Antibody design against transcription elongation factor 1 homolog

The surface that the antibody covered on this eukaryotic protein, transcription elongation factor 1 homolog, consisted of neighbouring strands, cysteine-containing loops at one side and the edge of a helix. In this document, all structures and binding effects come from computation, and none was observed experimentally.

Target sequence: MGKRKSSRKPQGSKKREPLETQFTCLFCNHPKAVTCKIDTTARIGYLKCKVCGQEWSHDTDALSEPIDVYSLWIDACEEVNKEN

Starting antibody Fv: VH: DVQLQESGPSLVKPSQTLSLTCSVTGDSITDGYWSWIRKFPGNRLEYMGYVGYYDFTLYNPSLKSRISITRDTSKNQYYLDLNSVTTEDTATYYCANSTLGYWGQGTLVTVSA VL: DIVLTQSPATLSVTPGNSVSLSCRASQSVYSVLHWYQQKSHESPRLLIKAARVRESGIPSRFSGSGSGTDFTLSINSVETEDFGMYFCQQASSPNKTFGGGTKLEIK

Folding the sequences together gives this model.
């Protein structure tokens, strides 16, 4: 039997999972197709879908995380949909 | 080291189909999305569309009924077909990668009776 | 369609001086605004992506600023190799559009 380093369940210790950096694309609906990255020096977040090629970017601050870029993109896409 | 090169006819008659090839070297076209852009007389640029992963395409709505962009990953080439051309389609046609950071040298296509 | 209006249409400058080129969008494009240079007989070259991030190999005299609807490309101490056309381009929506361009020419 190999190593059992994970025999301890994480249930009592509530480990902080890494924030997700890959998300479902709103245009093509592929899961984990959208990657968000932050350039902390330039204070800008990037978003790109590896399947349909949609790209997006937005200003960020020191506390921004990739999911925040995704959330901003969701909001922007919803505004366009309301106009239709 | 990515290089793109357009090829095809320089003169096309009205009502015919304009067909162009982009040959890509230095990178595989399988991963990514590959664009066509044109520049009209008078320096106006128009994004025409792209083909990408899973042969997904996105076309400029103004061209949607006339445009087709396809790829052949075995030849590392992608193609533009523009149907029913008029003299208003006279332009320099460029192929480019998805970020528009690498462009071909451009090919002038004249549509003339 | 998102219309990008560039001004001025032509900008005459003596080498060594600095200039600013304007791009205005008809609606917010957030920071999804890119700048290109096209010299005579050449293909367009990406200068600035995402409003303010210089592309690799672009001289530091080029910088971009702005967000939303108002964007600026600045060229500090213009060199003779900088003359040509400059275009902005938005990719905030699927139907990508370019501005009409600014011609930078020697005074």
């Amino acid at each position: 039997m190999g190593k059992r380093k994970s025999s301890r369940k994480p249930q009592g210790s509530k480990k902080r999972e890494p924030l997700e950096t890959q998300f479902t694309c709103l245009f093509c609906n592929h899961p984990k197709a959208v990657t968000c990255k932050i350039d902390t020096t330039a204070r800008i977040g990037y978003l790109k879908c590896k399947v349909c090629g949609q790209e997006w970017s937005h200003d960020t601050d020191a506390l921004s995380e990739p999911i925040d870029v995704y959330s901003l993109w969701i909001d922007a896409c919803e505004e366009v949909n309301k106009e239709n | 080291d990515v290089q793109l090169q357009e090829s095809g006819p320089s003169l096309v008659k009205p009502s015919q189909t304009l067909s162009l090839t982009c040959s890509v070297t230095g990178d595989s076209i399988t991963d990514g999305y590959w664009s066509w852009i044109r520049k009209f007389p008078g320096n106006r640029l128009e994004y025409m569309g792209y083909v990408g992963y899973y042969d997904f395409t996105l076309y400029n709505p103004s061209l949607k009924s006339r445009i087709s962009i396809t790829r052949d990953t075995s030849k590392n080439q992608y193609y533009l077909d523009l149907n029913s051309v008029t003299t208003e389609d006279t332009a320099t046609y460029y192929c480019a990668n998805s970020t528009l950071g690498y462009w071909g040298q451009g090919t002038l296509v004249t549509v003339s009776a | 369609d998102i219309v990008l209006t560039q001004s001025p249409a032509t900008l005459s400058v003596t080498p060594g001086n600095s200039v600013s080129l304007s791009c205005r969008a008809s609606q917010s494009v957030y920071s999804v605004l890119h700048w290109y240079q096209q010299k005579s007989h050449e293909s367009p070259r990406l200068l600035i992506k995402a409003a303010r991030v210089r592309e690799s190999g672009i001289p530091s005299r080029f910088s971009g600023s702005g967000s939303g609807t108002d964007f600026t490309l600045s060229i500090n101490s213009v060199e003779t190799e900088d003359f040509g056309m400059y275009f902005c381009q938005q990719a905030s929506s699927p139907n990508k559009t370019f501005g009409g361009g600014t011609k930078l020419e020697i005074k």

Antibody residues are marked HC for the heavy chain or LC for the light chain and numbered sequentially along each, without an antibody numbering scheme. Unmarked residues belong to the target. Initially, the HC faced the turn from Cys49 to Gln54, while the LC covered the strand from Glu55 to Asp59 and the nearby Ile44. Each variant was built on and compared with the baseline, the best design up to that point.

The mutation HC G101D gave a predicted loss. HC Gly101, in CDR-H3, had made no consistent target contact, and the variant could not be placed reliably, so contacts did not explain the result. Glycine permits backbone shapes that aspartate may have disfavored.

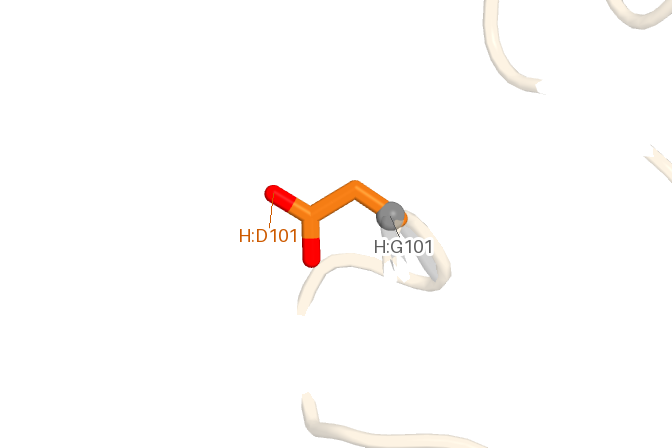
HC G101D is overlaid on the earlier pose, with the old residue gray and the new orange; target residues, blue in these close-ups, are too distant to appear. The close-ups each come from a single predicted structure, whose polar contacts are dashed; the text counts only contacts that most of the models share.

HC F56I produced a much poorer predicted binder. In CDR-H2, HC Phe56 had rested against Cys52, and with isoleucine the binding position became uncertain. Both side chains are hydrophobic, so the flat ring probably offered a fit that a shorter, branched chain could not.

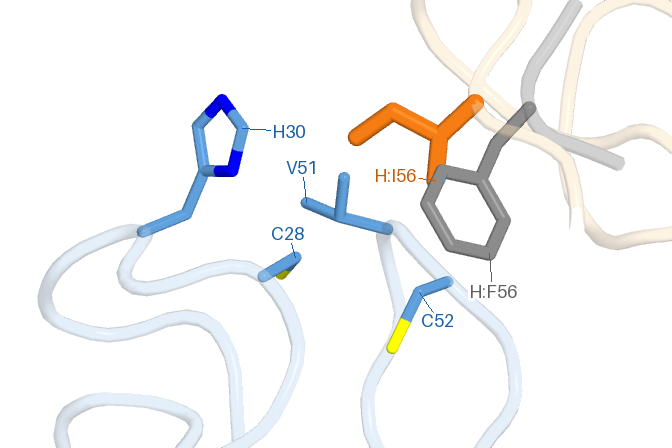
HC F56I is shown with target Cys28, His30, Val51 and Cys52.

For LC S31T, A50V and R52N together, the predicted effect was strongly negative. LC Ser31 had hydrogen-bonded to Ser57 and Asp59, and LC Ala50 had touched Ile44 and Tyr46. LC Arg52 had lain along Ile44, bonded to the backbone of Ala42 and Arg43, and formed a salt bridge with Asp59. No dependable complex emerged. Asparagine lacks arginine's reach and charge, a plausible cause, though the mutations were not separated.

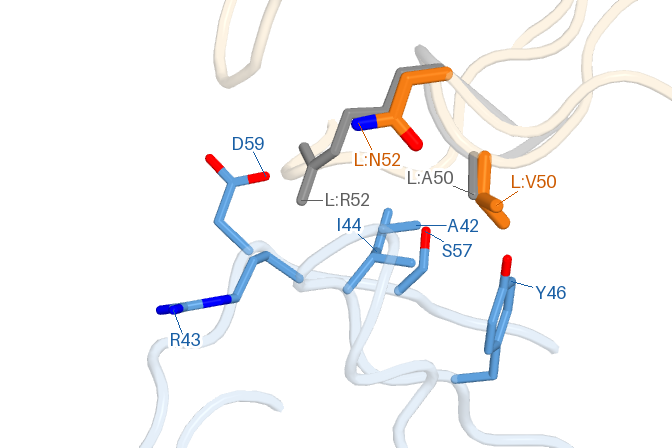
LC A50V and R52N are overlaid on the earlier pose near target Ala42, Arg43, Ile44, Tyr46 and Asp59.

Combining HC F56Y with LC V32L and A91Y brought a large predicted loss. The original residues had met Cys52 (HC Phe56), Trp56 and Ser57 (LC Val32), and Glu55 (LC Ala91). The variant's placement was unreliable, but every replacement was larger, so crowding along the strand was one possibility.

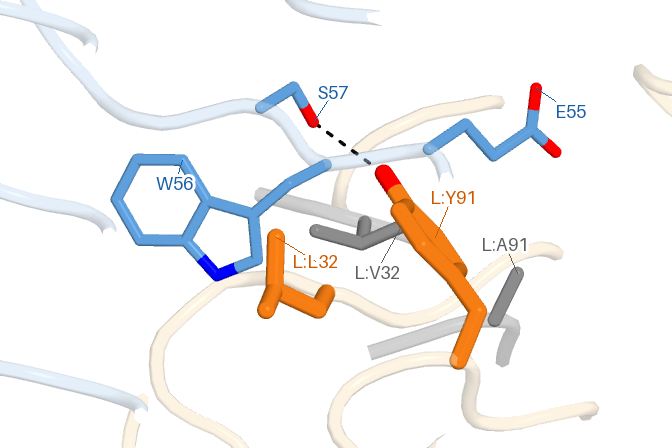
LC V32L and A91Y appear beside target Glu55, Trp56 and Ser57.

The variant with HC Y33W, LC V32Y and LC V53R was a far poorer predicted binder. HC Tyr33 had lain against Lys48, Lys50, Cys52 and Gly53 and bonded to the Cys49 backbone. LC Val32 had sat against the strand, while LC Val53 only grazed the Ile44 region. Added bulk may have obstructed the fit, but without a trustworthy structure the cause stayed open.

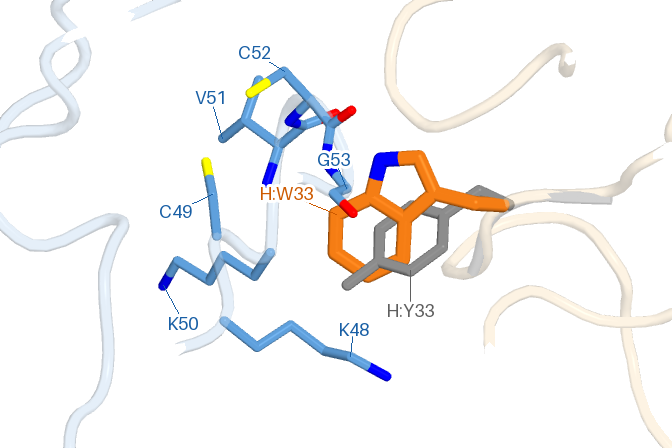
HC Y33W is overlaid on the earlier pose beside target Lys48 through Gly53.

HC Y53A with LC S31N and V32N gave a predicted gain. HC Ala53 still touched Val51, as the tyrosine had. LC Asn31 bonded to Ser57 and touched His58, giving up the serine's bond to Asp59. LC Asn32 retained valine's contacts with Trp56 and Ser57 and added hydrogen bonds to the Ser57 backbone and side chain. Elsewhere, LC Tyr30 bonded to Glu79 and HC Tyr33 left Lys48. An exposed strand offers polar groups that suit an amide, which may explain the gain. All three mutations entered the baseline.

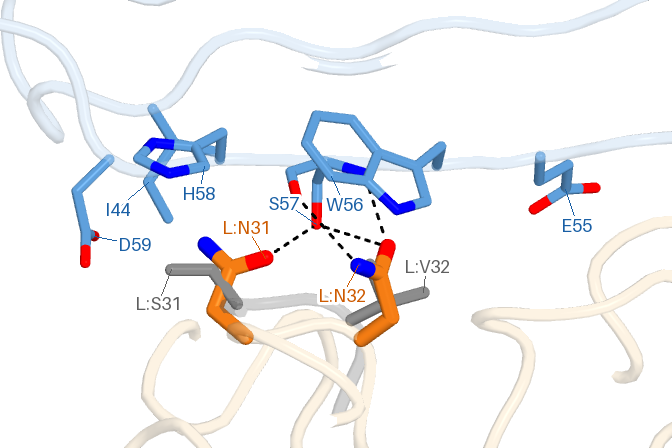
LC S31N and V32N are shown with target Ile44 and Glu55 through Asp59.

With LC N32I, the predicted effect was sharply negative. Isoleucine touched Glu55, Trp56 and Ser57, but its side chain could not hydrogen-bond to Ser57. The LC Tyr30 bond to Glu79 and the LC Arg52 contact with Ile44 also disappeared. This single mutation suggested that the position favored a compact polar group over hydrophobic bulk, consistent with the earlier leucine and tyrosine variants.

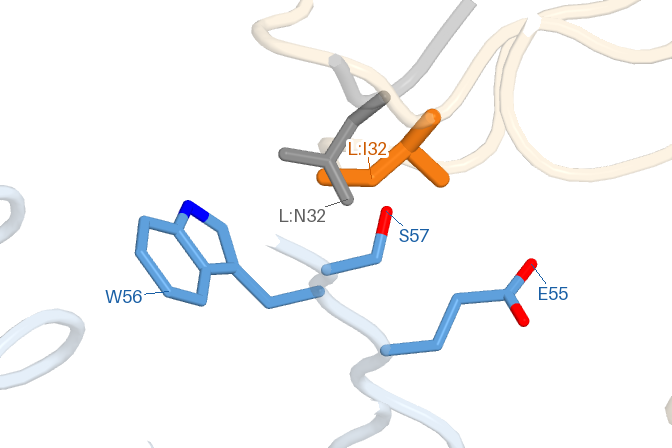
LC N32I is shown against target Glu55, Trp56 and Ser57.

HC T99Y left predicted binding essentially unchanged. The CDR-H3 threonine had skimmed Lys48 and Glu55, and tyrosine only skimmed Glu55. The ring apparently found no useful surface, and it was not retained.

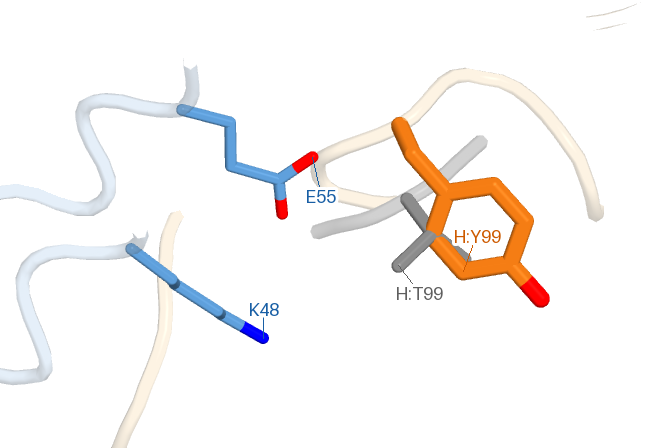
HC T99Y appears near target Lys48 and Glu55.

The predicted effect of HC A53V, HC F56Y and LC S93F was neutral. HC Val53 touched Val51 as alanine had, and HC Tyr56 kept the ring's contacts with Cys28 and Cys52 while losing Val51. LC Phe93 reached Val80 on the helix, whereas serine had brushed Gln54. Tyrosine thus seemed tolerable at HC 56, although opposing effects could have cancelled. The baseline stood.

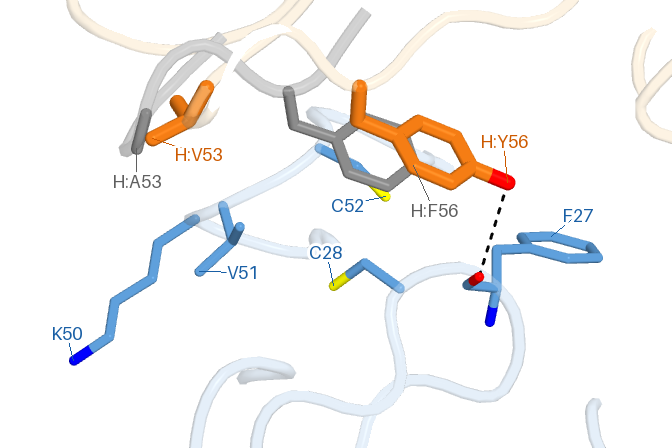
HC F56Y and A53V are shown with target Phe27, Cys28, Lys50, Val51 and Cys52.

LC N31T made a better predicted binder. Asparagine had bonded to Ser57 and leaned on Ser57 and His58. Threonine bonded to Ser57 through both backbone and side chain, bonded to the His58 backbone and touched Asp59, although LC Tyr30 lost its bond to Glu79. Its short hydroxyl side chain seemed well matched to the strand edge, and it was kept. Threonine here was therefore unlikely to have been the main problem in the earlier variant containing LC S31T.

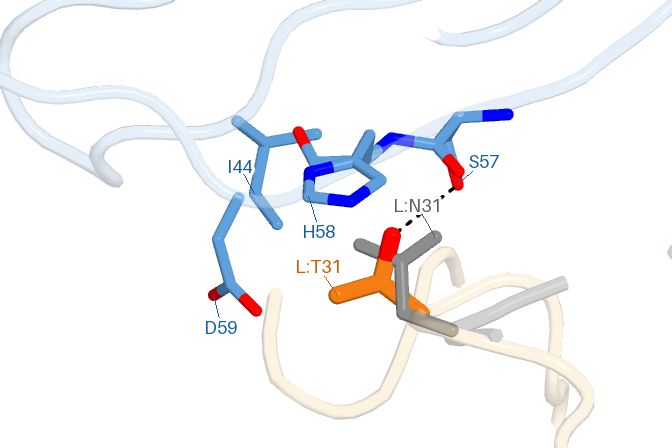
LC N31T is shown with target Ile44, Ser57, His58 and Asp59.

A large predicted loss followed HC Y54F with LC Y30L and P94E. HC Phe54 kept the Val51 contact and added His30. LC Leu30 still touched Trp56 and His58 but no longer reached Ala76, and LC Glu94 scarcely met Phe27, against which proline had rested. Reduced nonpolar contact at these LC positions seemed the likelier cause.

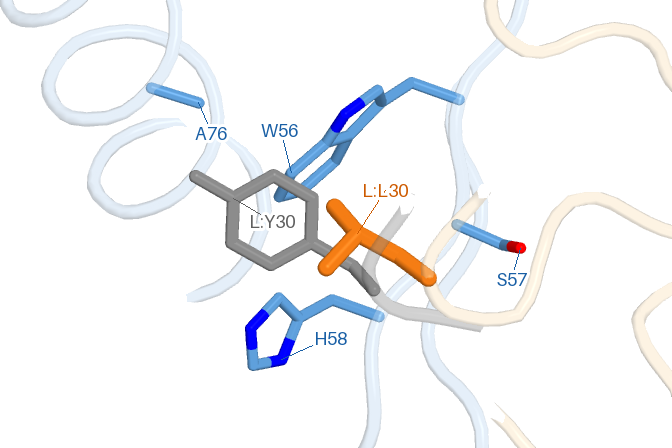
LC Y30L appears with target Trp56, Ser57, His58 and Ala76.

For LC S93V, the predicted effect was positive. This CDR-L3 serine had no persistent target contact, and valine only grazed Val80, while the LC Thr31 backbone lost its bond to Ser57. These contacts hardly explained the gain, though a small nonpolar group may have suited the helix edge. Valine joined the baseline.

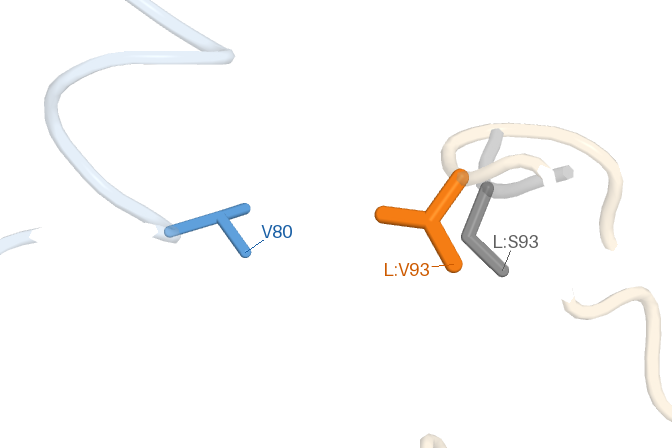
LC S93V is shown near target Val80.

HC Y33D, HC S98T and LC Y30K yielded a poorer predicted binder. HC Asp33 still touched Gly53 but lost the tyrosine's bond to its backbone. HC Thr98 gave up slight contacts with Lys48 and Glu55, though HC Thr99 now touched Glu55. LC Lys30 retained only His58, abandoning Trp56 and Ala76. Removing either tyrosine could have contributed.

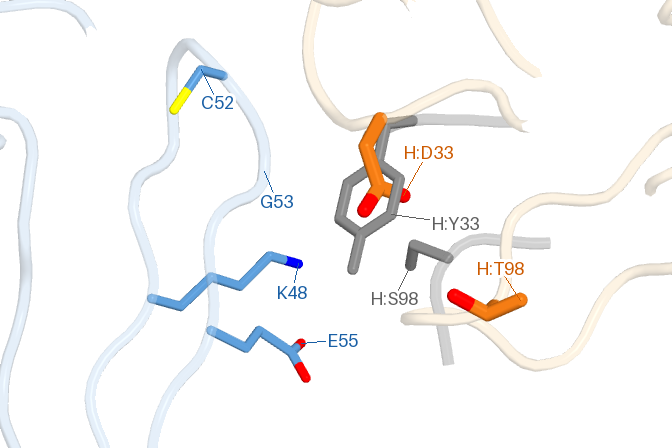
HC Y33D and S98T are shown with target Lys48, Cys52, Gly53 and Glu55.

A predicted gain came with HC Y33N, Y54F and T99D. HC Asn33 exchanged the tyrosine's Gly53 contacts for hydrogen bonds to the Cys52 backbone, including one from its own backbone. HC Gly32 paired similarly with Val51, which HC Asp31 now touched and HC Phe54 continued to cover. HC Tyr50 and Phe56 left Cys52, the former bonding to Gln54. HC Asp99 lay near Glu55, as threonine had, now with a potentially repulsive like charge. A small neutral residue at HC 33 may have let the backbones pair, but no mutation was isolated. All three were carried forward.

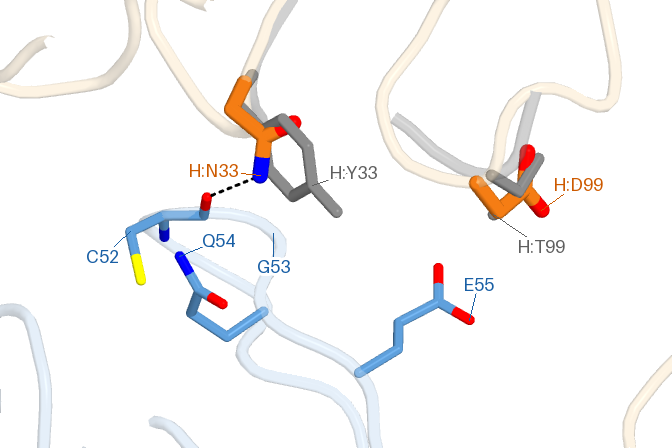
HC Y33N and T99D are shown with target Cys52 through Glu55, the old binder overlaid on the new pose.

HC G52A made no appreciable predicted difference. Alanine touched Cys52, where the CDR-H2 glycine had no regular contact. The methyl group apparently fitted without adding much, so glycine stayed.

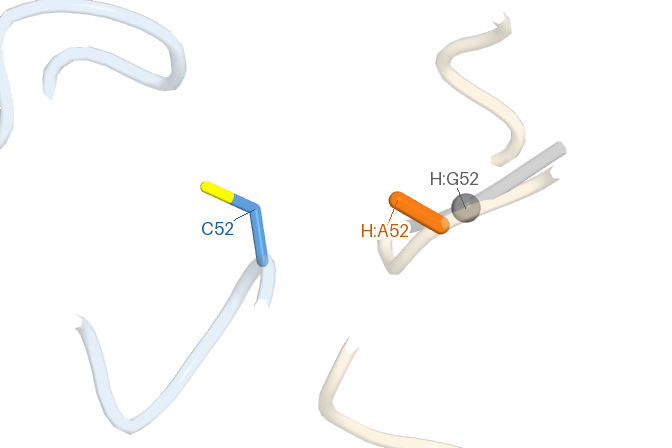
HC G52A appears beside target Cys52.

LC A91T was about as good a predicted binder as the baseline. Threonine, like alanine, only brushed Glu55. Meanwhile HC Asp31 and Gly32 lost Val51, HC Asn33 shifted a hydrogen bond from Cys52 to Gly53, and HC Tyr50 regained its Cys52 bond. These exchanges may have balanced out, and the mutation was not kept.

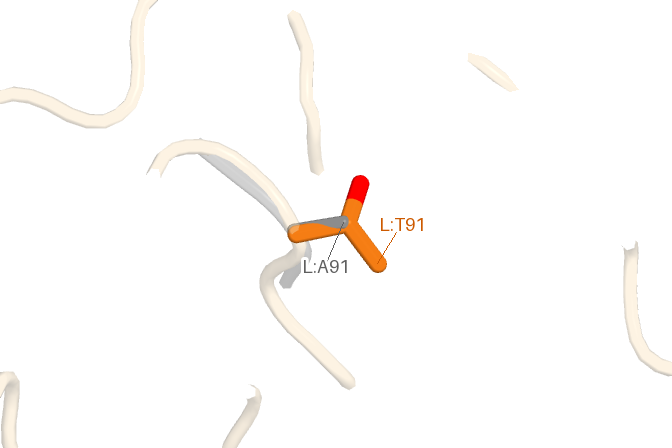
LC A91T is shown with no target residue close enough to be drawn.

HC D31I with LC Y30T and T31I caused a large predicted loss. HC Ile31 lost the Val51 contact, and the adjacent backbone pairing disappeared. LC Thr30 kept His58 but reached neither Trp56 nor Ala76. LC Ile31 still lay against the strand without threonine's hydrogen bonds to Ser57 and His58, and the bonds from LC Asn32 to the Ser57 side chain and LC Ser67 to Asp59 also went. Nonpolar contact apparently could not replace this network, although each mutation's share was unknown.

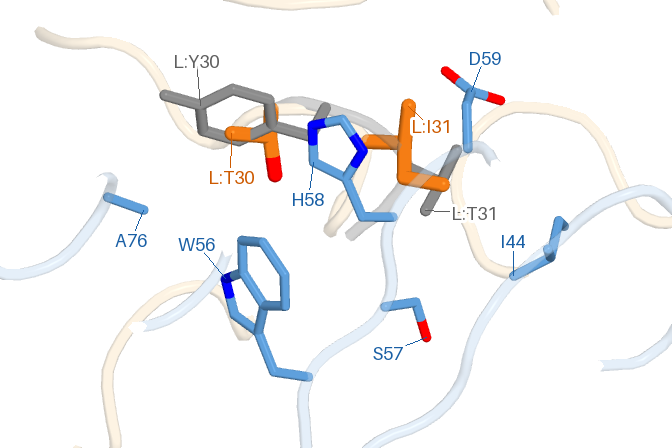
LC T31I and Y30T are shown with target Ile44, Trp56 through Asp59, and Ala76.

The best design overall carried HC Y33N, Y53A, Y54F and T99D with LC S31T, V32N and S93V. It was a far better predicted binder than the start, with a confidently modelled interface.

Final antibody Fv: VH: DVQLQESGPSLVKPSQTLSLTCSVTGDSITDGNWSWIRKFPGNRLEYMGYVGAFDFTLYNPSLKSRISITRDTSKNQYYLDLNSVTTEDTATYYCANSDLGYWGQGTLVTVSA VL: DIVLTQSPATLSVTPGNSVSLSCRASQSVYTNLHWYQQKSHESPRLLIKAARVRESGIPSRFSGSGSGTDFTLSINSVETEDFGMYFCQQASVPNKTFGGGTKLEIK

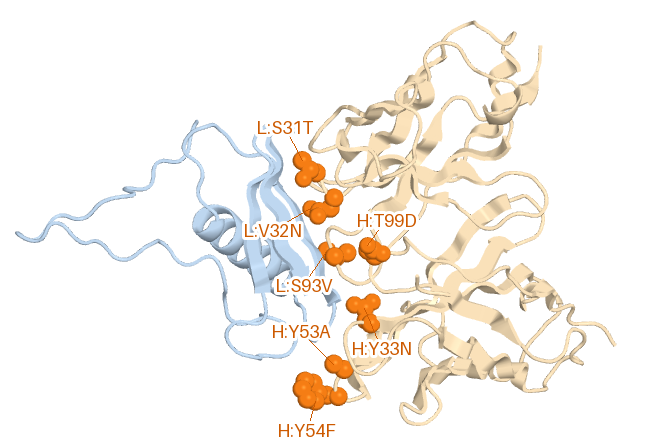
The final complex is shown with the target pale blue, the binder pale orange and the side chains that differ from the start as orange spheres.

Above all, the predictions favored compact hydrogen-bonding residues along the target's strand at Ser57 and His58: threonine at LC 31 and asparagine at LC 32, each supported by a single mutation. They also favored a ring at HC 56, near Cys28 and Cys52, and valine over serine at LC 93, near Val80. Evidence from combined mutations pointed to LC Tyr30 spanning Trp56, His58 and Ala76, LC Arg52 pairing with Asp59, LC Pro94 against Phe27, and a small neutral residue at HC 33 where the backbone met Val51 and Cys52.

The predictions argued against isoleucine at LC 32 or HC 56 and aspartate at HC 101. Less directly, they disfavored a hydrophobic residue at LC 31, bulk along the strand, and loss of the LC 30 ring or the LC 52 charge.